Student: This site on an SH3 domain-containing protein from Nonomuraea mixes small hydrophobic side chains and exposed backbone with charges of both signs. How can a nanobody cover the greasy parts while satisfying the polar ones?

The target is: MHVRQSAVTGLLACAALGGLLTAPPAGALQMHDFTVDGVAIRSEPRAGAAPNGLGNPGDGFEPNRSAEHELYRCDERFDSTLWYHGRNATTGVVGWVPACHLIDPD

The starting nanobody is: QVQLQESGGGLVQPGGSLRLSCAASGFTFSSEDMYWVRQAPEKGLEWVSTINADGSSTYYADSVKGRFTVSRDNAKNTLYLQMNSLKPEDAAQYYCAKDYTSGGYDGPLYRGQGTQVTVSS

Here is the predicted structure of the unmutated complex.
Amino acid sequence: MHVRQSAVTGLLACAALGGLLTAPPAGALQMHDFTVDGVAIRSEPRAGAAPNGLGNPGDGFEPNRSAEHELYRCDERFDSTLWYHGRNATTGVVGWVPACHLIDPD
Amino acid sequence: QVQLQESGGGLVQPGGSLRLSCAASGFTFSSEDMYWVRQAPEKGLEWVSTINADGSSTYYADSVKGRFTVSRDNAKNTLYLQMNSLKPEDAAQYYCAKDYTSGGYDGPLYRGQGTQVTVSS
């Protein structure tokens, strides 16, 4: 059995006659970023779960869901039971990150 | 005080092998999952491998699967990384690491000072 993949038509029609830059759409993506180097992107939303990879500042993190799970204590003042599942926008690594290791988008 | 001291890095030709060691002290080594991470020039930290506390489960980044083997000797408080079939893209500073739980907070991974691996013909 052959599986045929149709051509992906995700082509953005940016050929704007009129030549002006358009503003990004309202409600821009929920891109987050990592607060420190070496944030584990974990297979399960708990401290000590095996990492699938790491996140570093500048990588970006694209969350696709969130949930309350095991407490994670990012530092002396901040902790979180909120975890995001998502993807490292630079490396493609998928997994869970505690909210206190992420910077919200503006 | 937690200490992680990496050694065994050096210069090797493509296709060669190296074995890295990490001497651990200041914590109960046999109770901790351990990690290898690496950093190439102008890049962020990259996860390489994980081994659980008793050594029964190992995990690898796709880029190193089949070439690298992580192991530990809990009687000697030592973590190892056997690196075979080395490629130029494996050149990096290699660190052993653990989850940071000291002082009641988890933080990012705690790592040693690292050991340099250079791969060149």

Tutor: We can compare changes, numbering sequentially along each chain instead of by an antibody scheme. Every structure and effect on binding here comes from computation, not experiment.

Student: Binder Y59 rests on target A50, Y105 on target D75 and E76, and D106 on target Y72 and R73, hydrogen-bonding to the latter's backbone. What do Y59L, Y105R and D106K do to complex formation?

Tutor: It is predicted to be about unaffected, so the start remains the running best. L59 loses contact, R105 nears the like-charged target R73, and K106 meets target A47. The old side chains may contribute little in this pose.

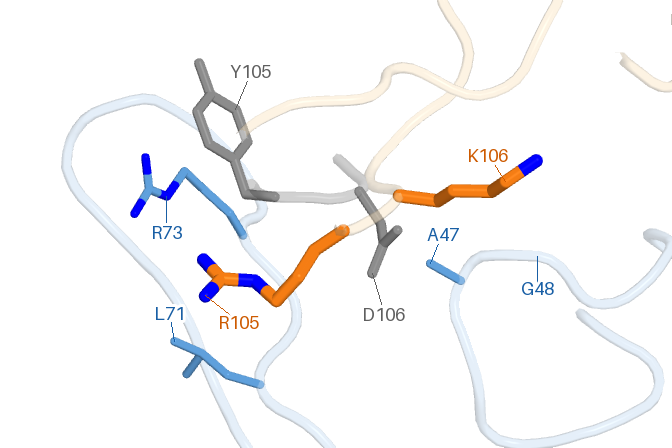
D106K and Y105R near target A47 and R73, with the old binder overlaid on the new pose, old side chains gray, new ones orange and target residues blue. The close-ups each come from a single predicted structure, whose polar contacts are dashed; only those that persist from model to model count as bonds in the text.

Student: Binder G103 has no stable contact. What is the binding consequence of G103N?

Tutor: None, as predicted. Asparagine finds no partner either, and is not kept.

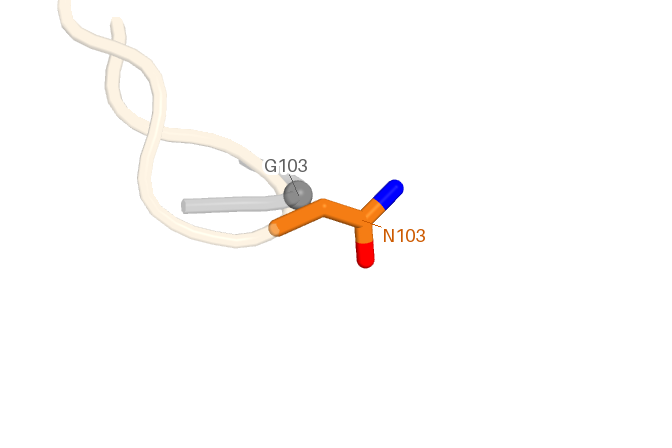
G103N, with no target residue near enough to draw.

Student: Binder D106 bonds to target R73, G107 to target Y72, R73 and C74, and P108 lies against target V36. How do D106T, G107S and P108A alter the interaction?

Tutor: The modelled interaction is greatly enhanced, and this becomes the running best. The binder repositions: T106 and A108 pair backbones with target D37, S107 hydrogen-bonds to its backbone and side chain, and A108 meets target V39. Replacing proline frees a backbone NH, which may help, but no change is isolated.

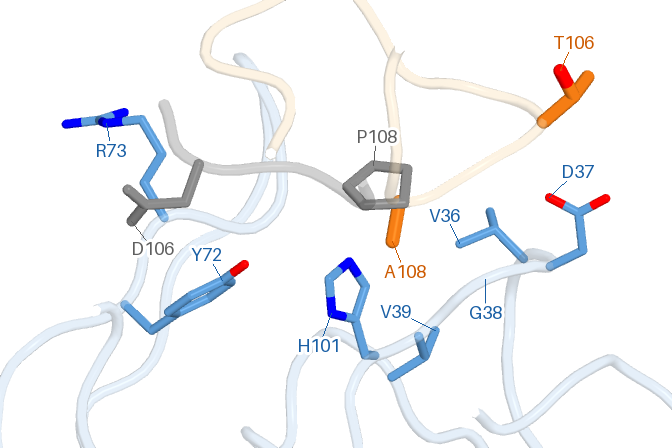
P108A and D106T among target V36, D37, V39 and R73.

Student: Binder Y59 contacts target A50, G104 grazes target V36 and D75, and S107 holds target D37. Is binding preserved, improved or reduced following Y59F, G104D and S107H?

Tutor: Sharply reduced, in the prediction. No reliable pose emerges, so histidine disrupting the serine's bonds is only a guess.

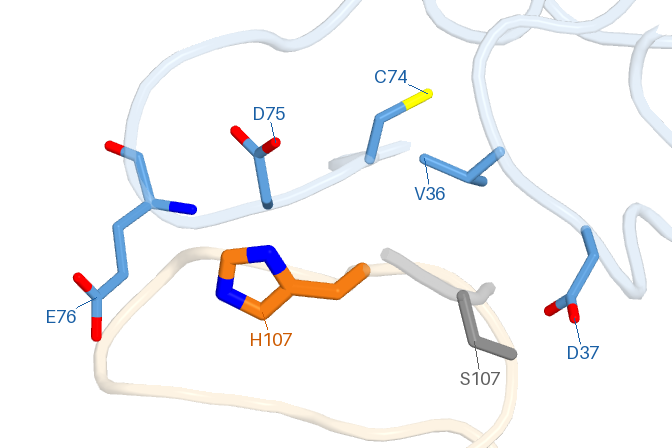
S107H overlaid on the earlier pose, near target V36, D37 and D75.

Student: Binder G103 brushes target E76, Y105 leans on target R77, and A108 engages target D37 and V39. Predict complex formation with G103A, Y105I and A108V.

Tutor: It is predicted to be strongly disfavoured. Branched valine might crowd the backbone pairing, but there is no dependable pose to show it.

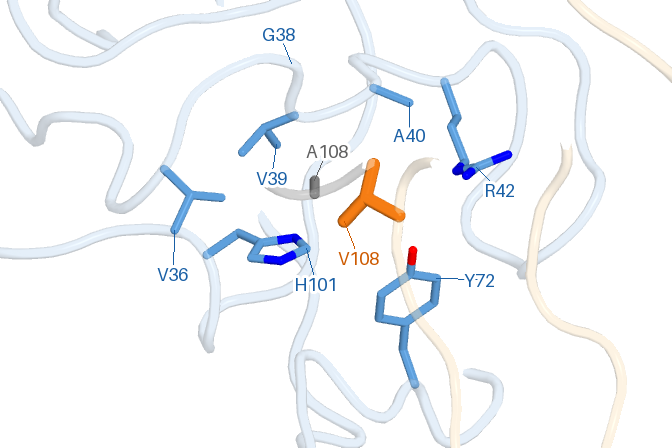
A108V near target V36, G38 and V39.

Student: Binder Y35 sits on target P51, T50 skims it, and S107 bonds to target D37. What follows from Y35A, T50V and S107T?

Tutor: A large predicted decline. The pose is uncertain, leaving the lost aromatic ring just one possible cause.

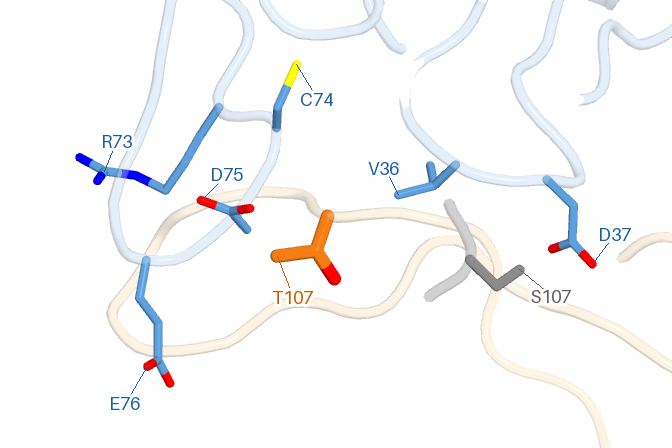
S107T overlaid on the earlier pose, near target V36, D37 and C74.

Student: How does Y35W, at that same contact with target P51, alter the interaction?

Tutor: The computed interaction is enhanced, and W35 joins the running best. It keeps target P51 and adds A40, probably because the larger ring spans more of this hydrophobic patch.

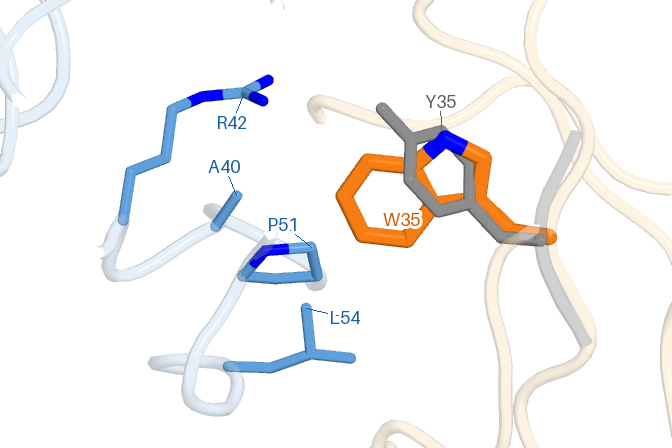
Y35W beside target A40 and P51.

Student: Binder S102 grazes target E76, T106 and A108 pair with target D37, and A108 also contacts target V39. Is binding preserved after S102E, T106D and A108G?

Tutor: It is predicted to fall steeply. E102 has no partner, D106 loses the pairing, and G108 keeps it but leaves target V39. Binder Y105 and L109 also lose packing. An acid beside target D37 and a floppier loop could both hurt.

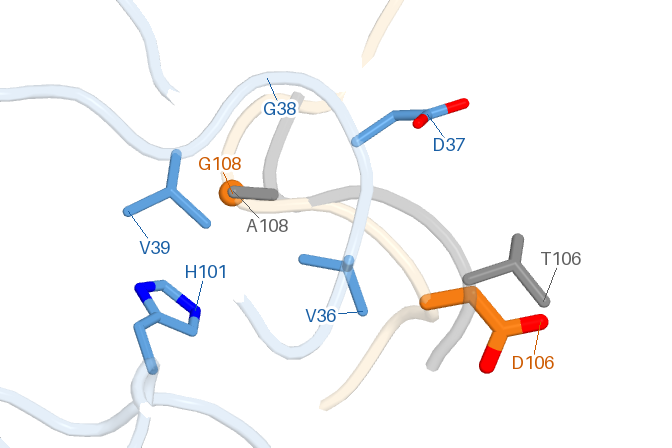
A108G and T106D near target D37 and V39.

Student: Binder Y105 now lies against target D75 and R77 and hydrogen-bonds to target E76. What does Y105A do to complex formation?

Tutor: It is predicted to change little, and Y105 stays. Alanine only brushes target V36, while binder L45 gains target D37. The tyrosine's contacts seem dispensable, or else are compensated.

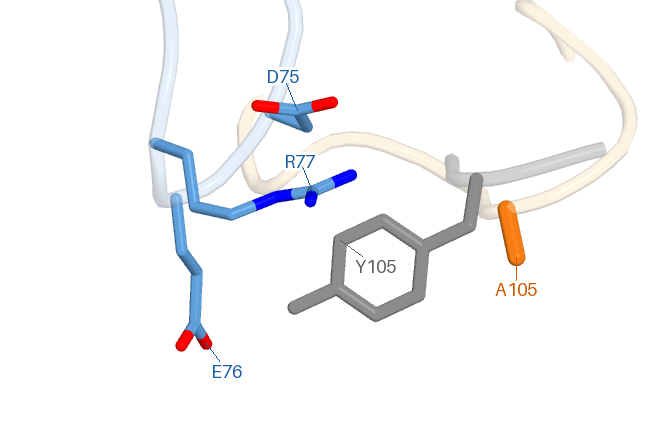
Y105A with target D75, E76 and R77.

Student: Binder S102 only just reaches target E76. What is the consequence of S102R?

Tutor: A steep decline in predicted binding. Arginine forms no salt bridge with target E76, and binder Y105 loses target E76 and R77. Since Y105A is tolerated, those losses explain this poorly.

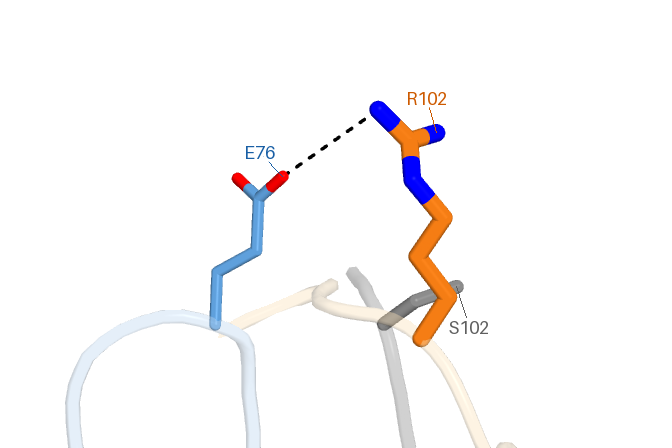
S102R beside target E76.

Student: Binder Y59 rests on target A50. How does Y59R alter the interaction?

Tutor: The modelled interaction is diminished. Arginine hydrogen-bonds to target N52 and the P51 backbone, but the binder moves, and T106 trades target D37 for Y72 and R73. The new bonds may come at the expense of CDR3's placement.

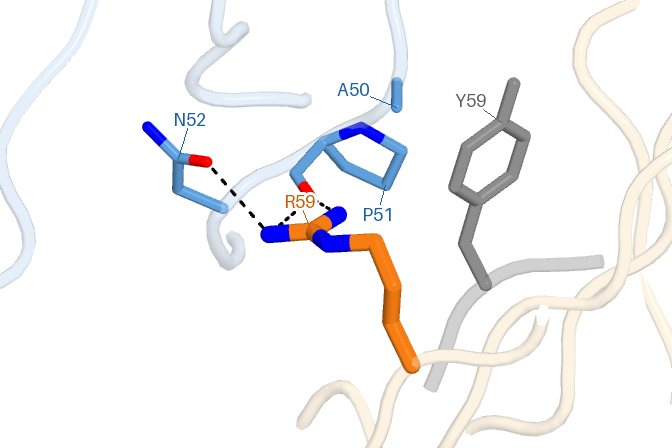
Y59R with target A50, P51 and N52.

Student: Besides Y59 on target A50, binder Y100 skims target C74 and L109 covers target G38. How does binding fare with Y59F, Y100N and L109Q?

Tutor: It is predicted to be much reduced. F59 retains its contact, but N100 and Q109 disengage, the binder shifts, and T106 leaves target D37. Losing leucine's nonpolar cover may contribute.

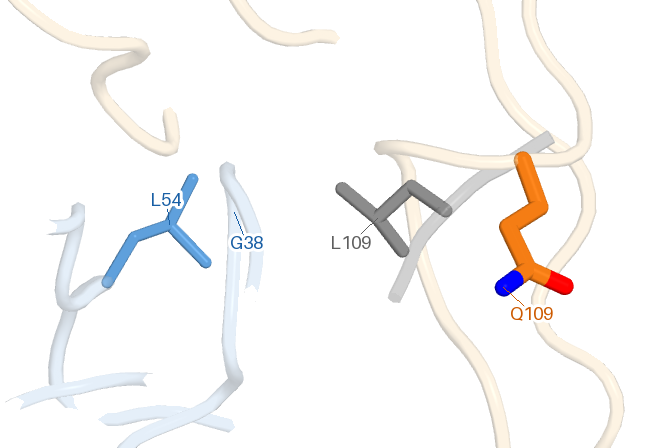
L109Q near target G38 and L54.

Student: Binder S107 bonds to target D37's backbone and side chain. Predict complex formation with S107N.

Tutor: It is expected to be strongly disfavoured. Asparagine merely grazes target V36 and D37. Though polar, its longer amide apparently cannot reproduce the short hydroxyl's geometry.

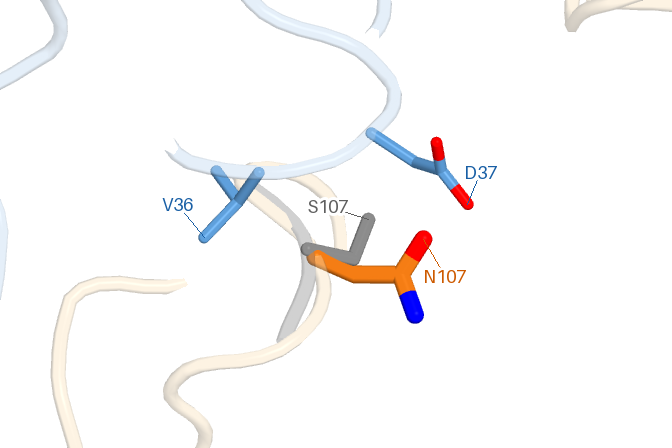
S107N beside target V36 and D37.

Student: Binder T50 lightly touches target P51. What is the consequence of T50I?

Tutor: A large computed decline. Isoleucine settles against target P51, and binder W35 and L45 gain target L54, so the contacts do not explain the loss.

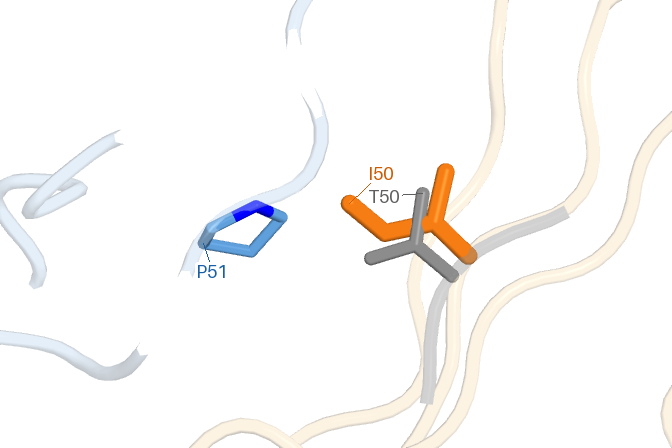
T50I beside target P51.

Student: Binder Y105 spans target D75 to R77, A108 engages target D37 and V39, and L109 covers target G38. How do Y105I, A108T and L109H alter the interaction?

Tutor: It is greatly diminished in the model. The binder moves, all three make only glancing contact, and the bonds to target D37's backbone disappear. Threonine may be too bulky at 108.

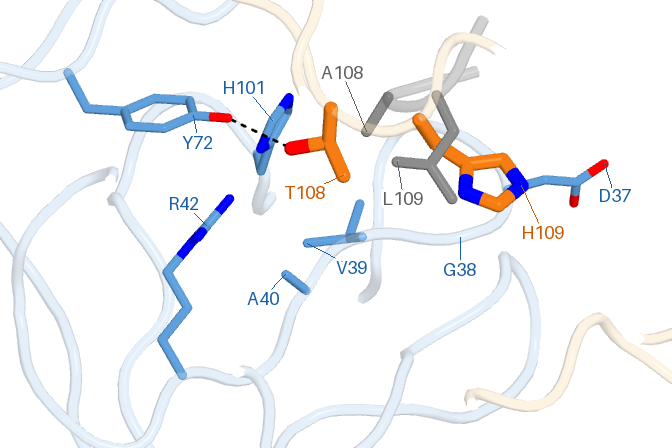
A108T and L109H near target D37, G38 and V39.

Student: Binder D99 forms a salt bridge with target R42, with Y105 and A108 placed as before. Is binding preserved following D99Y, Y105H and A108K?

Tutor: It is predicted to be reduced. Y99 swaps the bridge for a bond to target G38's backbone, while H105 and K108 make little contact. Losing both the bridge and the bonds to target D37's backbone plausibly outweighs that gain.

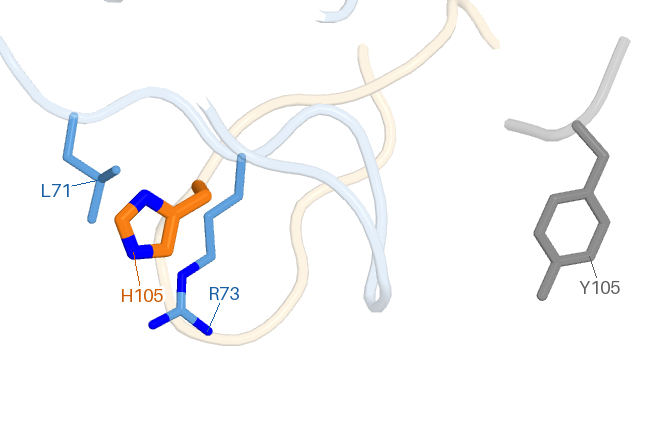
Y105H near target L71 and R73, with the old binder overlaid on the new pose.

Student: With binder D99 at target R42, S102 near target E76 and A108 at target D37 and V39, what do D99E, S102D and A108G do?

Tutor: Complex formation is predicted to be heavily disfavoured. E99 preserves the bridge, but D102 and G108 lack stable contacts and T106 unpairs from target D37, suggesting a loosened loop.

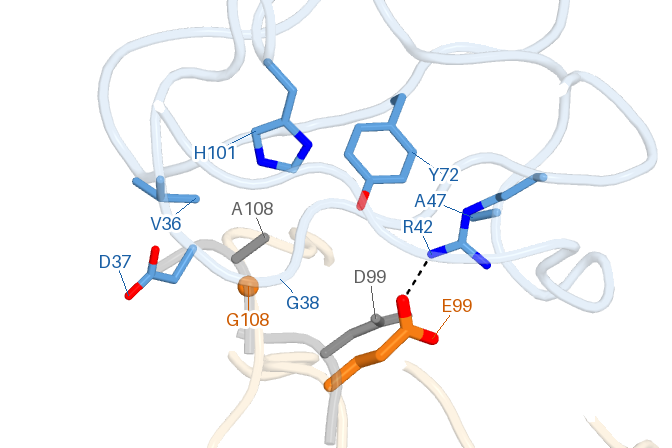
A108G and D99E near target D37, G38 and R42.

Student: Again binder S102 grazes target E76, while T106 and A108 pair with target D37. What follows from S102G, T106D and A108G?

Tutor: A predicted decline. G102 skims target D75 and E76, D106 unpairs, and packing against target G38 and V39 is lost. The drop is smaller than in the matching design with E102, perhaps because glycine adds no charge near the target's acids.

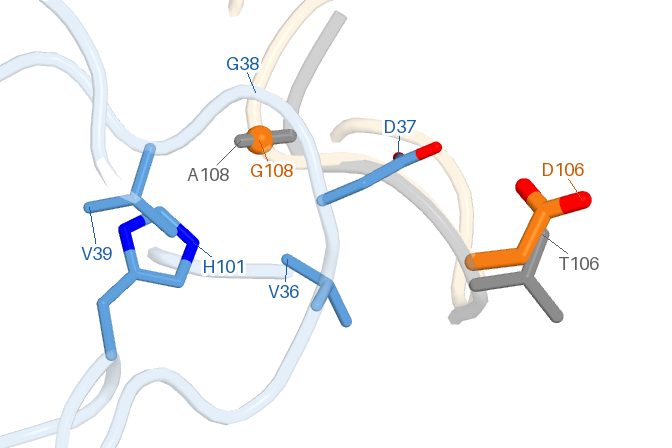
A108G and T106D with target D37, G38 and V39.

Student: Which design is best overall?

Tutor: The one carrying Y35W, D106T, G107S and P108A, predicted to bind far better than the start, with a confidently modelled interface: QVQLQESGGGLVQPGGSLRLSCAASGFTFSSEDMWWVRQAPEKGLEWVSTINADGSSTYYADSVKGRFTVSRDNAKNTLYLQMNSLKPEDAAQYYCAKDYTSGGYTSALYRGQGTQVTVSS

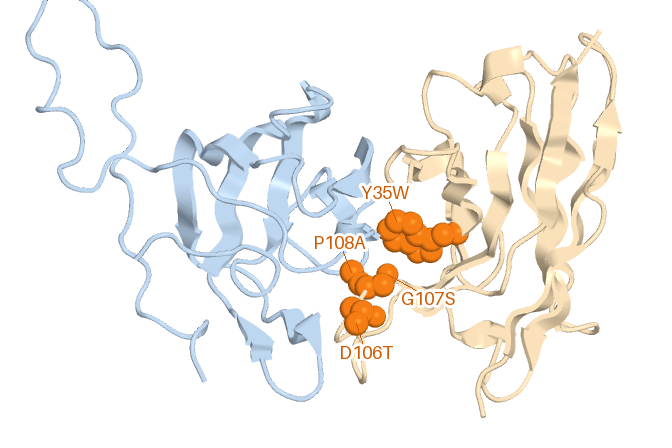
The final complex, with the target pale blue, the binder pale orange and changed side chains as orange spheres.

Student: What does this target want from a binder?

Tutor: The predictions favour a CDR3 fitted closely to target D37, with backbone pairing from T106 and A108 and a short hydroxyl at 107. Binder A108 and L109 cover target V39 and G38, while aromatic W35, W47 and Y59 cover target A40 and A50 to L54. Binder D99 and R111 form salt bridges with target R42 and D37, and the L45 backbone bonds to target N56.

Binder position 105 tolerates alanine. The predictions argue against asparagine at 107, isoleucine at 50 and arginine at 59 or 102. Designs that replace A108 or return an acid to 106 also fare worse, though always alongside other changes.